The target was a bacterial protein described as a periplasmic or secreted lipoprotein.

Target sequence, possibly a single domain: MGTIPVLKPSEVSAILERLGFAVTRQRGSHKQFRHPDGRGTTVPFHKGRDISPILLRQIAHDISMNIEDFLSHKK

Starting nanobody (VHH), numbered sequentially rather than by an antibody scheme: QVQLQESGGGLVEAGGSLRLSCLGSGLISSLAAVGWFRQAPGKEREFVASIISRNGFTNYADSVKGRFTISRDNAKNTVYLQMSSLKPEDTAVYYCAGPDADGENVWGQGTQVTVSS

Here is the predicted structure of the unmutated complex.
Amino acid sequence: MGTIPVLKPSEVSAILERLGFAVTRQRGSHKQFRHPDGRGTTVPFHKGRDISPILLRQIAHDISMNIEDFLSHKK
Amino acid sequence: QVQLQESGGGLVEAGGSLRLSCLGSGLISSLAAVGWFRQAPGKEREFVASIISRNGFTNYADSVKGRFTISRDNAKNTVYLQMSSLKPEDTAVYYCAGPDADGENVWGQGTQVTVSS
Repeated sequence: MGTIPVLKPSEVSAILERLGFAVTRQRGSHKQFRHPDGRGTTVPFHKGRDISPILLRQIAHDISMNIEDFLSHKK
Repeated sequence: QVQLQESGGGLVEAGGSLRLSCLGSGLISSLAAVGWFRQAPGKEREFVASIISRNGFTNYADSVKGRFTISRDNAKNTVYLQMSSLKPEDTAVYYCAGPDADGENVWGQGTQVTVSS
């Protein structure tokens, strides 16, 4: 596949917060993120499980971003 | 449920400054984030700035970066938008809004900002 990394859920959450998304709700191991402009996505927080490149692409798509732009906000 | 009310709008000359306030009827920090939006006549509402309640992280539209600053004062239950170096293009009705715990946006009624040249 491409060069898209595997990230910890905490790293994905940090990217989302830098983009203005905040946790509004958690259902089980899933946290819902919402932006005041109405965009939203969901991130699983399963103990010991990282976020796959496929899921990272879906998260970026959910918030109307390409994956490269999304990842550029990683610290 | 929190209700939001904007204030601080008015008429100002280009290059001037205004501070808008977004006051909550309940704890404004109960909204996951608070954002400012604006809508000029004949245009769609656009995002201006936001602040995340948990950690204070801010985000800005490119058109206002370096000129506008969003901030909060939890003791006064208020989120502010400090606007500087105002341009006629900033003329709009400004709204504050944010998602509650259920993810549903709460909106204020708006405050008019008019920038004259």

All structures and binding effects here were computed rather than measured, so experiments could disagree.

## Step 1: R54P

R54P, in the binder's CDR2, was predicted to weaken binding. Arg54 had formed a salt bridge with the target's Glu17, and the proline variant could not be placed reliably on the target. Proline removes the charge and also restricts the backbone, so the lost salt bridge was not necessarily the cause. The starting design remained the current lead.

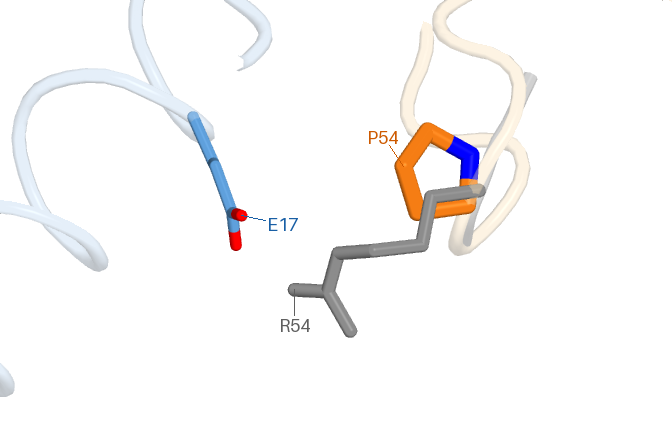
R54P beside target Glu17, with the old side chain in gray, the new one in orange and the target in blue. These views use one predicted model apiece and draw its polar contacts as dashes; the text counts only contacts that most of the models share.

## Step 2: A33V

A33V, in CDR1, was predicted to strengthen binding, and it became the current lead. Ala33 had rested against the target's Pro36, while valine reached both Pro36 and the strand residue Ala22. Its two extra methyl groups probably filled space between these nonpolar side chains, outweighing the contact that the binder's Pro99 lost with Pro36.

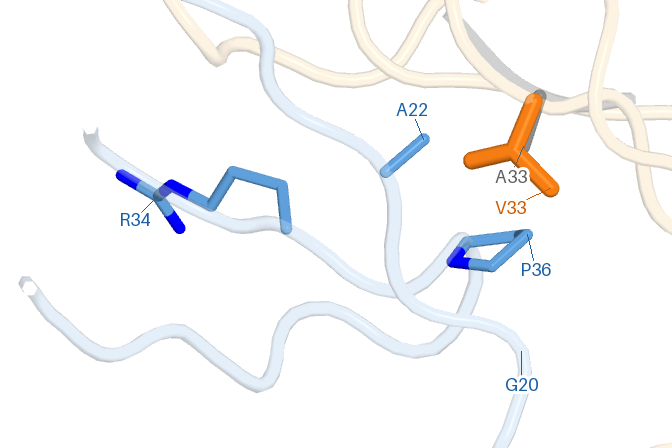
A33V among target Gly20, Ala22, Arg34 and Pro36.

## Step 3: A32S and P99T

Together, A32S in CDR1 and P99T in CDR3 were predicted to destabilize the complex severely. In the current lead, Ala32 lay against the target's Ala22 and Thr24, and Pro99 against its Thr24 and Arg34. The variant had no dependable bound arrangement. Putting hydroxyl groups at two packing sites may have been costly, but neither change could be blamed individually, and both were dropped.

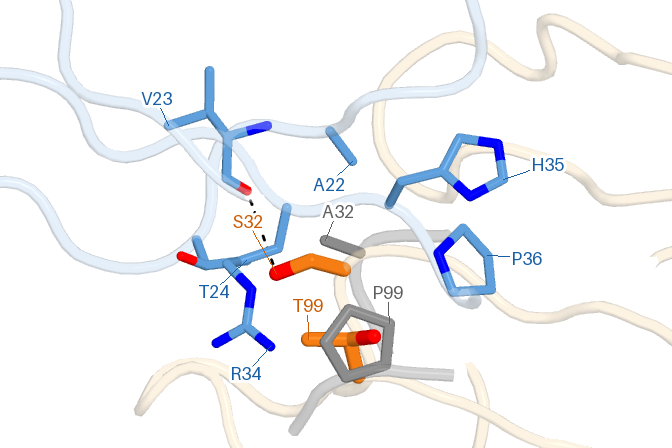
P99T and A32S with nearby target residues, including Ala22, Thr24, Arg34 and Pro36.

## Step 4: I52V and G98K

Pairing I52V in CDR2 with G98K in CDR3 was expected to hurt badly. Ile52 had contacted the target's Glu17 and Ala22, whereas Gly98 only grazed its Pro36. One change shortened a packing side chain, and the other added a long, charged one where there had been none. With no trustworthy model of the new complex, their contributions stayed unclear, and the current lead stood.

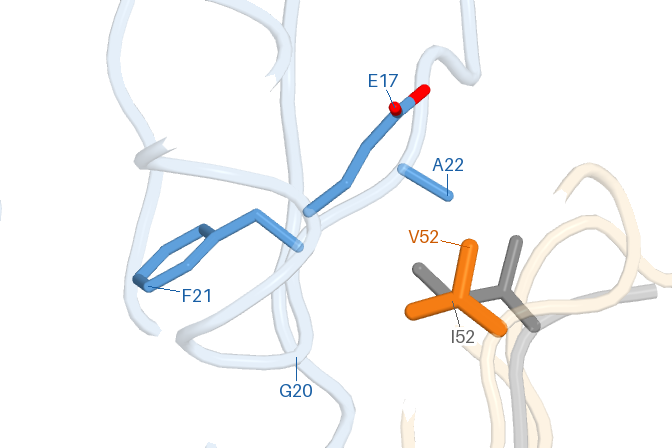
The I52V change with target Glu17, Gly20, Phe21 and Ala22.

## Step 5: F57N

The CDR2 change F57N was predicted to diminish binding and was not kept. Phe57 had leaned on the target's Glu17, but asparagine made no lasting contact with the target. Glutamate has methylene groups beneath its charged tip, and a short polar side chain was probably less suited to covering them than a hydrophobic one.

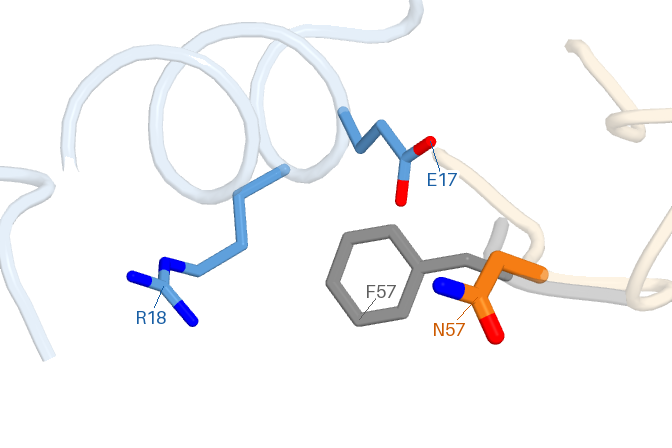
F57N next to target Glu17 and Arg18.

## Step 6: V33L

V33L was predicted to be strongly deleterious. The binder's Val33 had fitted against target Ala22 and Pro36, and with leucine there the nanobody no longer settled into a convincing position. Since valine had improved on alanine, the likely explanation was a small space that accepted a compact branched side chain but not leucine's longer reach. Val33 stayed.

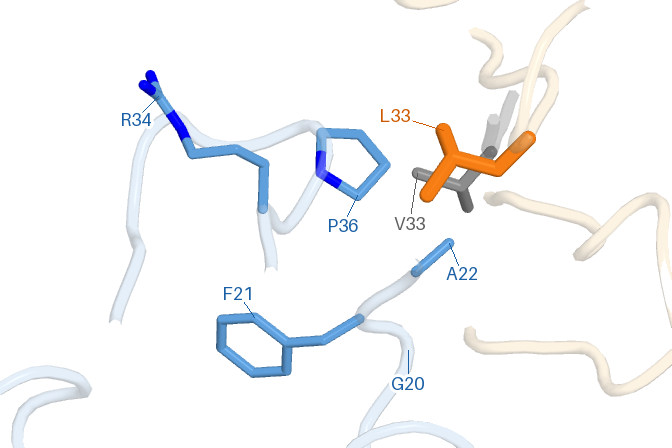
V33L with target Gly20, Phe21, Ala22, Arg34 and Pro36.

## Step 7: G98R

On its own, G98R was predicted to weaken binding sharply, and it was discarded. The binder's Gly98 had only brushed target Pro36, and the arginine variant's placement was too uncertain to yield contacts. This echoed the earlier variant containing lysine here. There may have been no room for a long cationic side chain, or CDR3 may have needed glycine's backbone freedom.

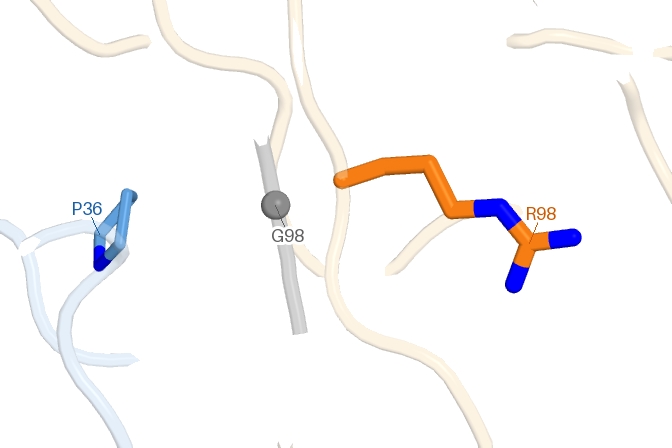
G98R near target Pro36.

## Step 8: S50D and A101T

The combination of S50D in CDR2 and A101T in CDR3 was expected to hurt greatly. Both original residues made only marginal contact, Ser50 with the target's Gly20 and Pro36, and Ala101 with its Thr24 and Arg25. No credible complex emerged, so the contacts did not explain the result. Burying a carboxylate near an uncharged patch was one possible cost, though threonine could also have contributed. Neither change was retained.

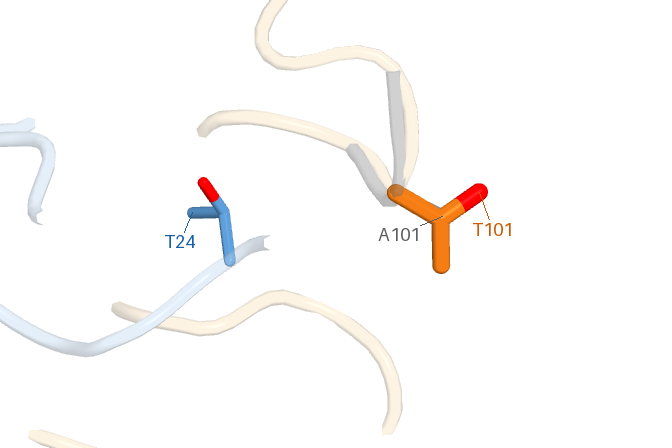
A101T near target Thr24, with the variant laid onto the earlier design's pose.

## Step 9: P99V

P99V, in CDR3, was predicted to stabilize the complex and joined A33V in the current lead. Proline had contacted the target's Thr24 and Arg34; valine kept Arg34 and exchanged Thr24 for Pro36. The binder's Ala101 also gained a hydrogen bond between its backbone and that of target Arg25. Removing the proline ring may have let the loop settle against the target's strand while keeping the site nonpolar.

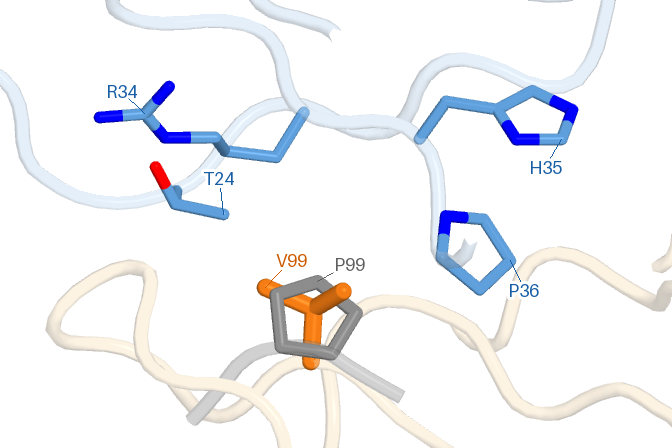
P99V with target Thr24, Arg34, His35 and Pro36.

## Step 10: I52V

Tried alone, I52V was predicted to diminish binding. The binder's Ile52 had spanned target Glu17 and Ala22, while valine, one carbon smaller, reached only Ala22. Further away, the binder's Asn105 lost its hydrogen bond to the backbone of target Pro36. Isoleucine's extra length seemed useful for bridging the target's helix and strand, and it stayed.

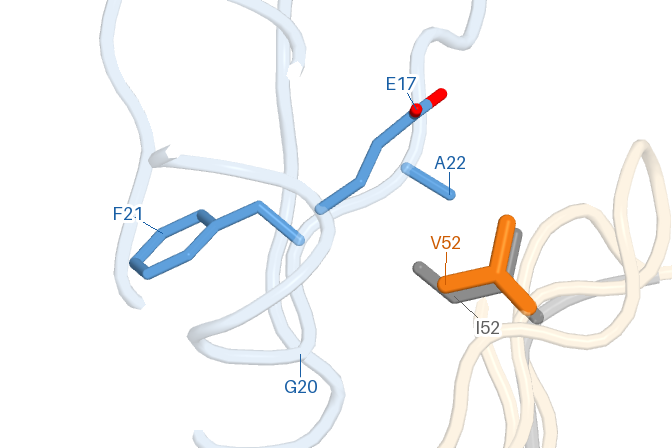
I52V beside target Glu17, Gly20, Phe21 and Ala22.

## Step 11: V33L and S50L

Introducing V33L and S50L together was predicted to destabilize the complex greatly. The binder's Val33 had sat against target Ala22 and Pro36, with its Ser50 just reaching Gly20 and Pro36. The double variant had no well-defined binding mode. V33L had already been very unfavorable alone, so this showed only that S50L did not rescue it. The current lead was unchanged.

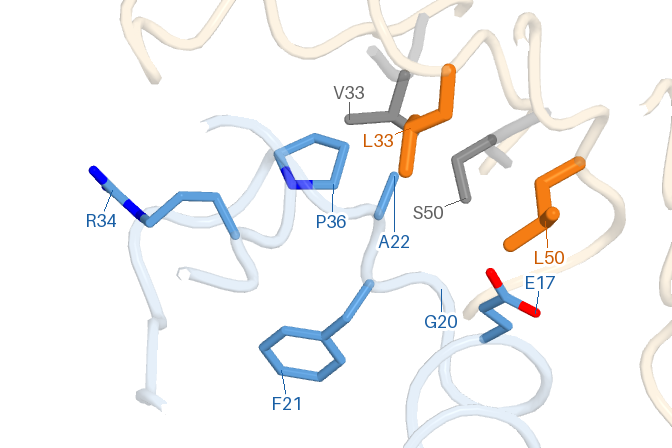
V33L and S50L with surrounding target residues, including Gly20, Ala22 and Pro36.

## Step 12: A101L

A101L, in CDR3, was predicted to be neutral. Alanine and leucine made the same main-chain hydrogen bond to the backbone of target Arg25. That interaction does not involve the side chain, which probably explained why extra bulk made so little difference. The current lead kept Ala101.

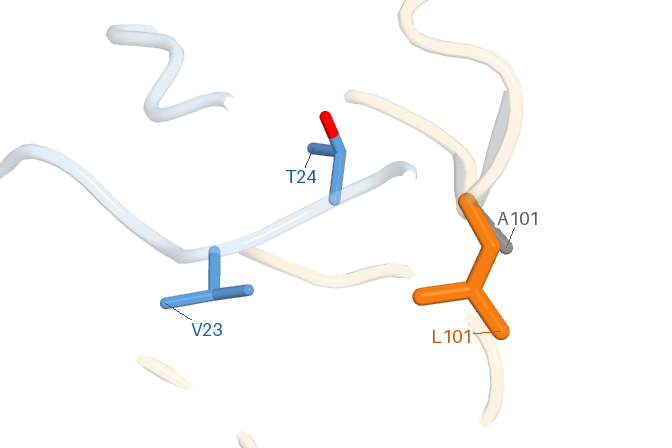
A101L alongside target Val23 and Thr24.

## Step 13: N59P

N59P, in CDR2, was predicted to be highly deleterious and was dropped. Asn59 had hydrogen-bonded to the backbone of target Arg18 and lain against Gly20; proline kept only the Gly20 contact. The missing bond was the visible difference, but proline also lacks a backbone NH and limits backbone angles, so local strain could have been the real cost.

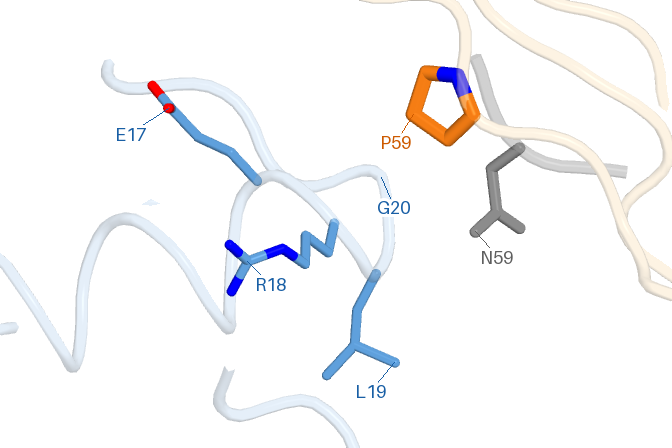
N59P with target Glu17, Arg18, Leu19 and Gly20.

## Step 14: N55Y

The CDR2 change N55Y was predicted to weaken binding substantially. Asn55 had made a hydrogen bond to the target's Glu17, whereas tyrosine merely rested against it. A new contact between binder Asn59 and target Leu19 did not compensate. A small amide donor apparently suited this carboxylate better than a bulky ring, and Asn55 was retained.

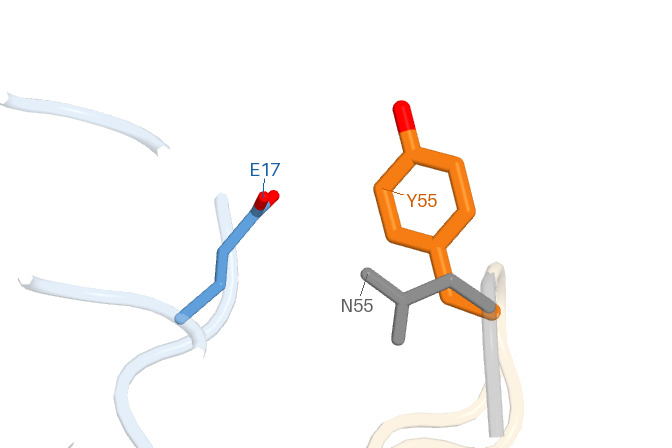
N55Y beside target Glu17.

## Step 15: F57I

F57I was predicted to boost binding and was carried into the current lead. Like phenylalanine, isoleucine lay against target Glu17, and the binder's Asn59 picked up a contact with target Leu19. Taken with F57N, this suggested that the position favored a hydrophobic side chain but did not need a ring. The more compact shape may have let CDR2 sit better against the helix.

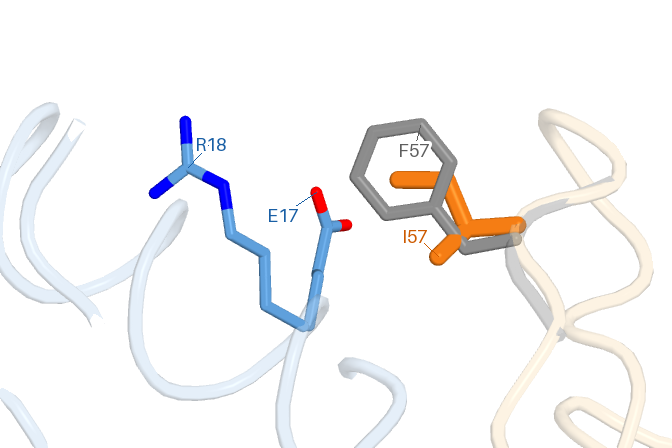
F57I with target Glu17 and Arg18.

## Step 16: R54K

R54K was predicted to leave binding about the same, so Arg54 stayed. The arginine's salt bridge to target Glu17 disappeared, and lysine only skimmed the target's Glu17 and Val23. The bridge therefore seemed to add little. In hindsight, the trouble with R54P more likely came from its backbone restriction or from losing the positive charge altogether.

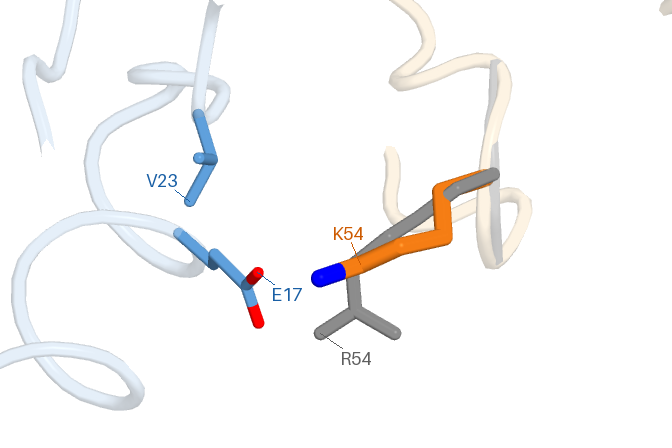
R54K near target Glu17 and Val23.

## Step 17: N59V

N59V was expected to help, and the variant became the current lead. Asn59 had bonded to the backbone of target Arg18 and touched Leu19 and Gly20. Valine kept only Gly20, and the binder's Val99 also lost its contact with target Pro36, so the contacts did not account for the gain. Valine may have been cheaper to bury or better suited to an extended backbone. Because it gave up the same hydrogen bond as proline, that loss alone was unlikely to explain N59P.

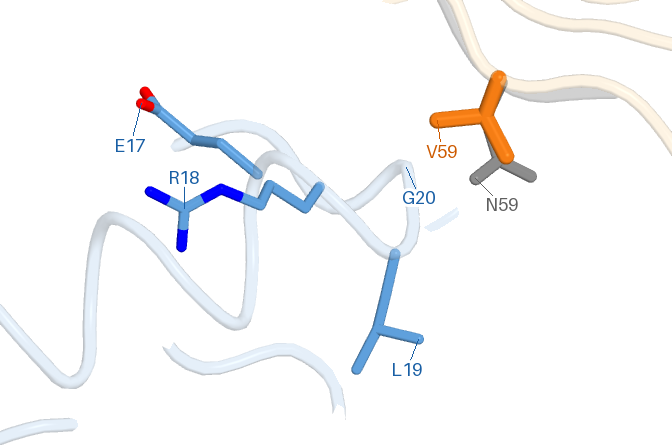
N59V with target Glu17, Arg18, Leu19 and Gly20.

## Step 18: V99P and N105S

The CDR3 pair V99P and N105S was predicted to be beneficial, and both were kept. Val99 had contacted target Arg34, and the restored proline added Thr24. Ser105 preserved Asn105's hydrogen bond to the backbone of target Pro36, but not the one to Arg34.

Elsewhere, binder Ala32 gained contacts with target Ala22 and Thr24, binder Val59 lost target Gly20, and binder Ala101 lost its backbone-to-backbone bond with target Arg25. Neither change could be credited alone. Since valine had earlier beaten proline, the preference at position 99 may have depended on the surrounding sequence.

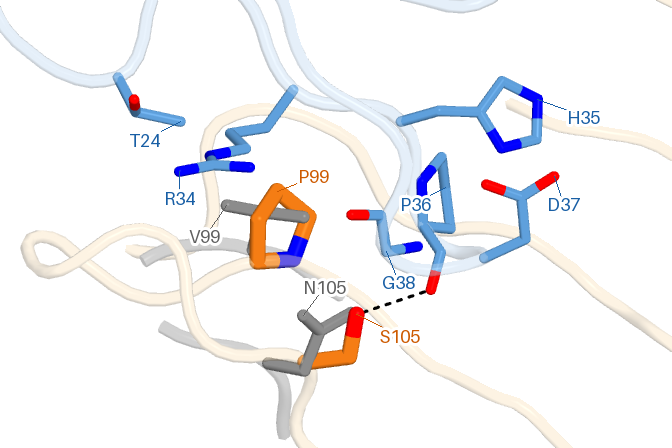
N105S and V99P with nearby target residues, including Thr24, Arg34 and Pro36.

## The final design and what the target favors

The design from step 18 was the best overall and was predicted to bind far better than the start, with a confidently modelled interface. It carried A33V, F57I, N59V and N105S, with position 99 back at proline.

Final sequence: QVQLQESGGGLVEAGGSLRLSCLGSGLISSLAVVGWFRQAPGKEREFVASIISRNGITVYADSVKGRFTISRDNAKNTVYLQMSSLKPEDTAVYYCAGPDADGESVWGQGTQVTVSS

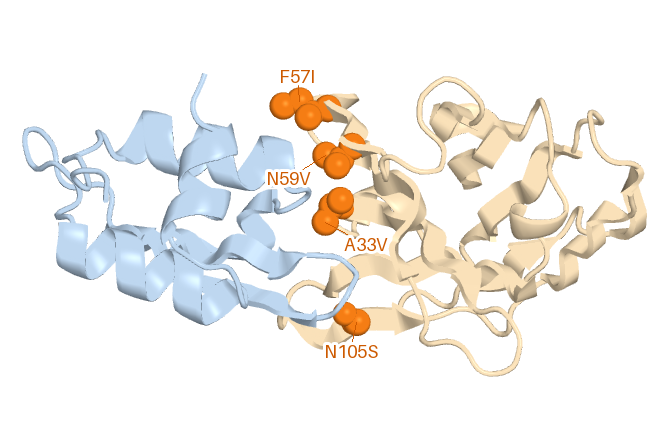
The whole final complex, with the target in pale blue, the binder in pale orange and the side chains that differ from the start as orange spheres.

The predictions favored closely sized nonpolar side chains over the target's Ala22, Thr24 and Pro36. On the binder, that meant valine at 33, supported by Ala32 and by proline or valine at 99, depending on context. Framework Phe37 covered target Pro36 and Asp37, and framework Phe47 met target His35, though neither was varied.

Around the target's Glu17, they favored isoleucine at binder positions 52 and 57, asparagine at 55, and either arginine or lysine at 54. Valine did best at 59 despite making little contact. CDR3 supplied polar contacts in the final model: Ala101 still used its backbone to hydrogen-bond with target Arg25, Asp102 formed a salt bridge to that arginine, and Ser105 bonded to the backbone of target Pro36.

The binder changes that the predictions argued against were leucine at 33, a shorter side chain at 52, proline at 54 or 59, tyrosine at 55, a small polar residue at 57 and a long basic residue in place of Gly98. Substitutions at 32 and 50, and threonine at 99 or 101, fared poorly only in pairs, so their individual effects remained open. Overall, fit appeared to matter more than keeping every hydrogen bond or salt bridge.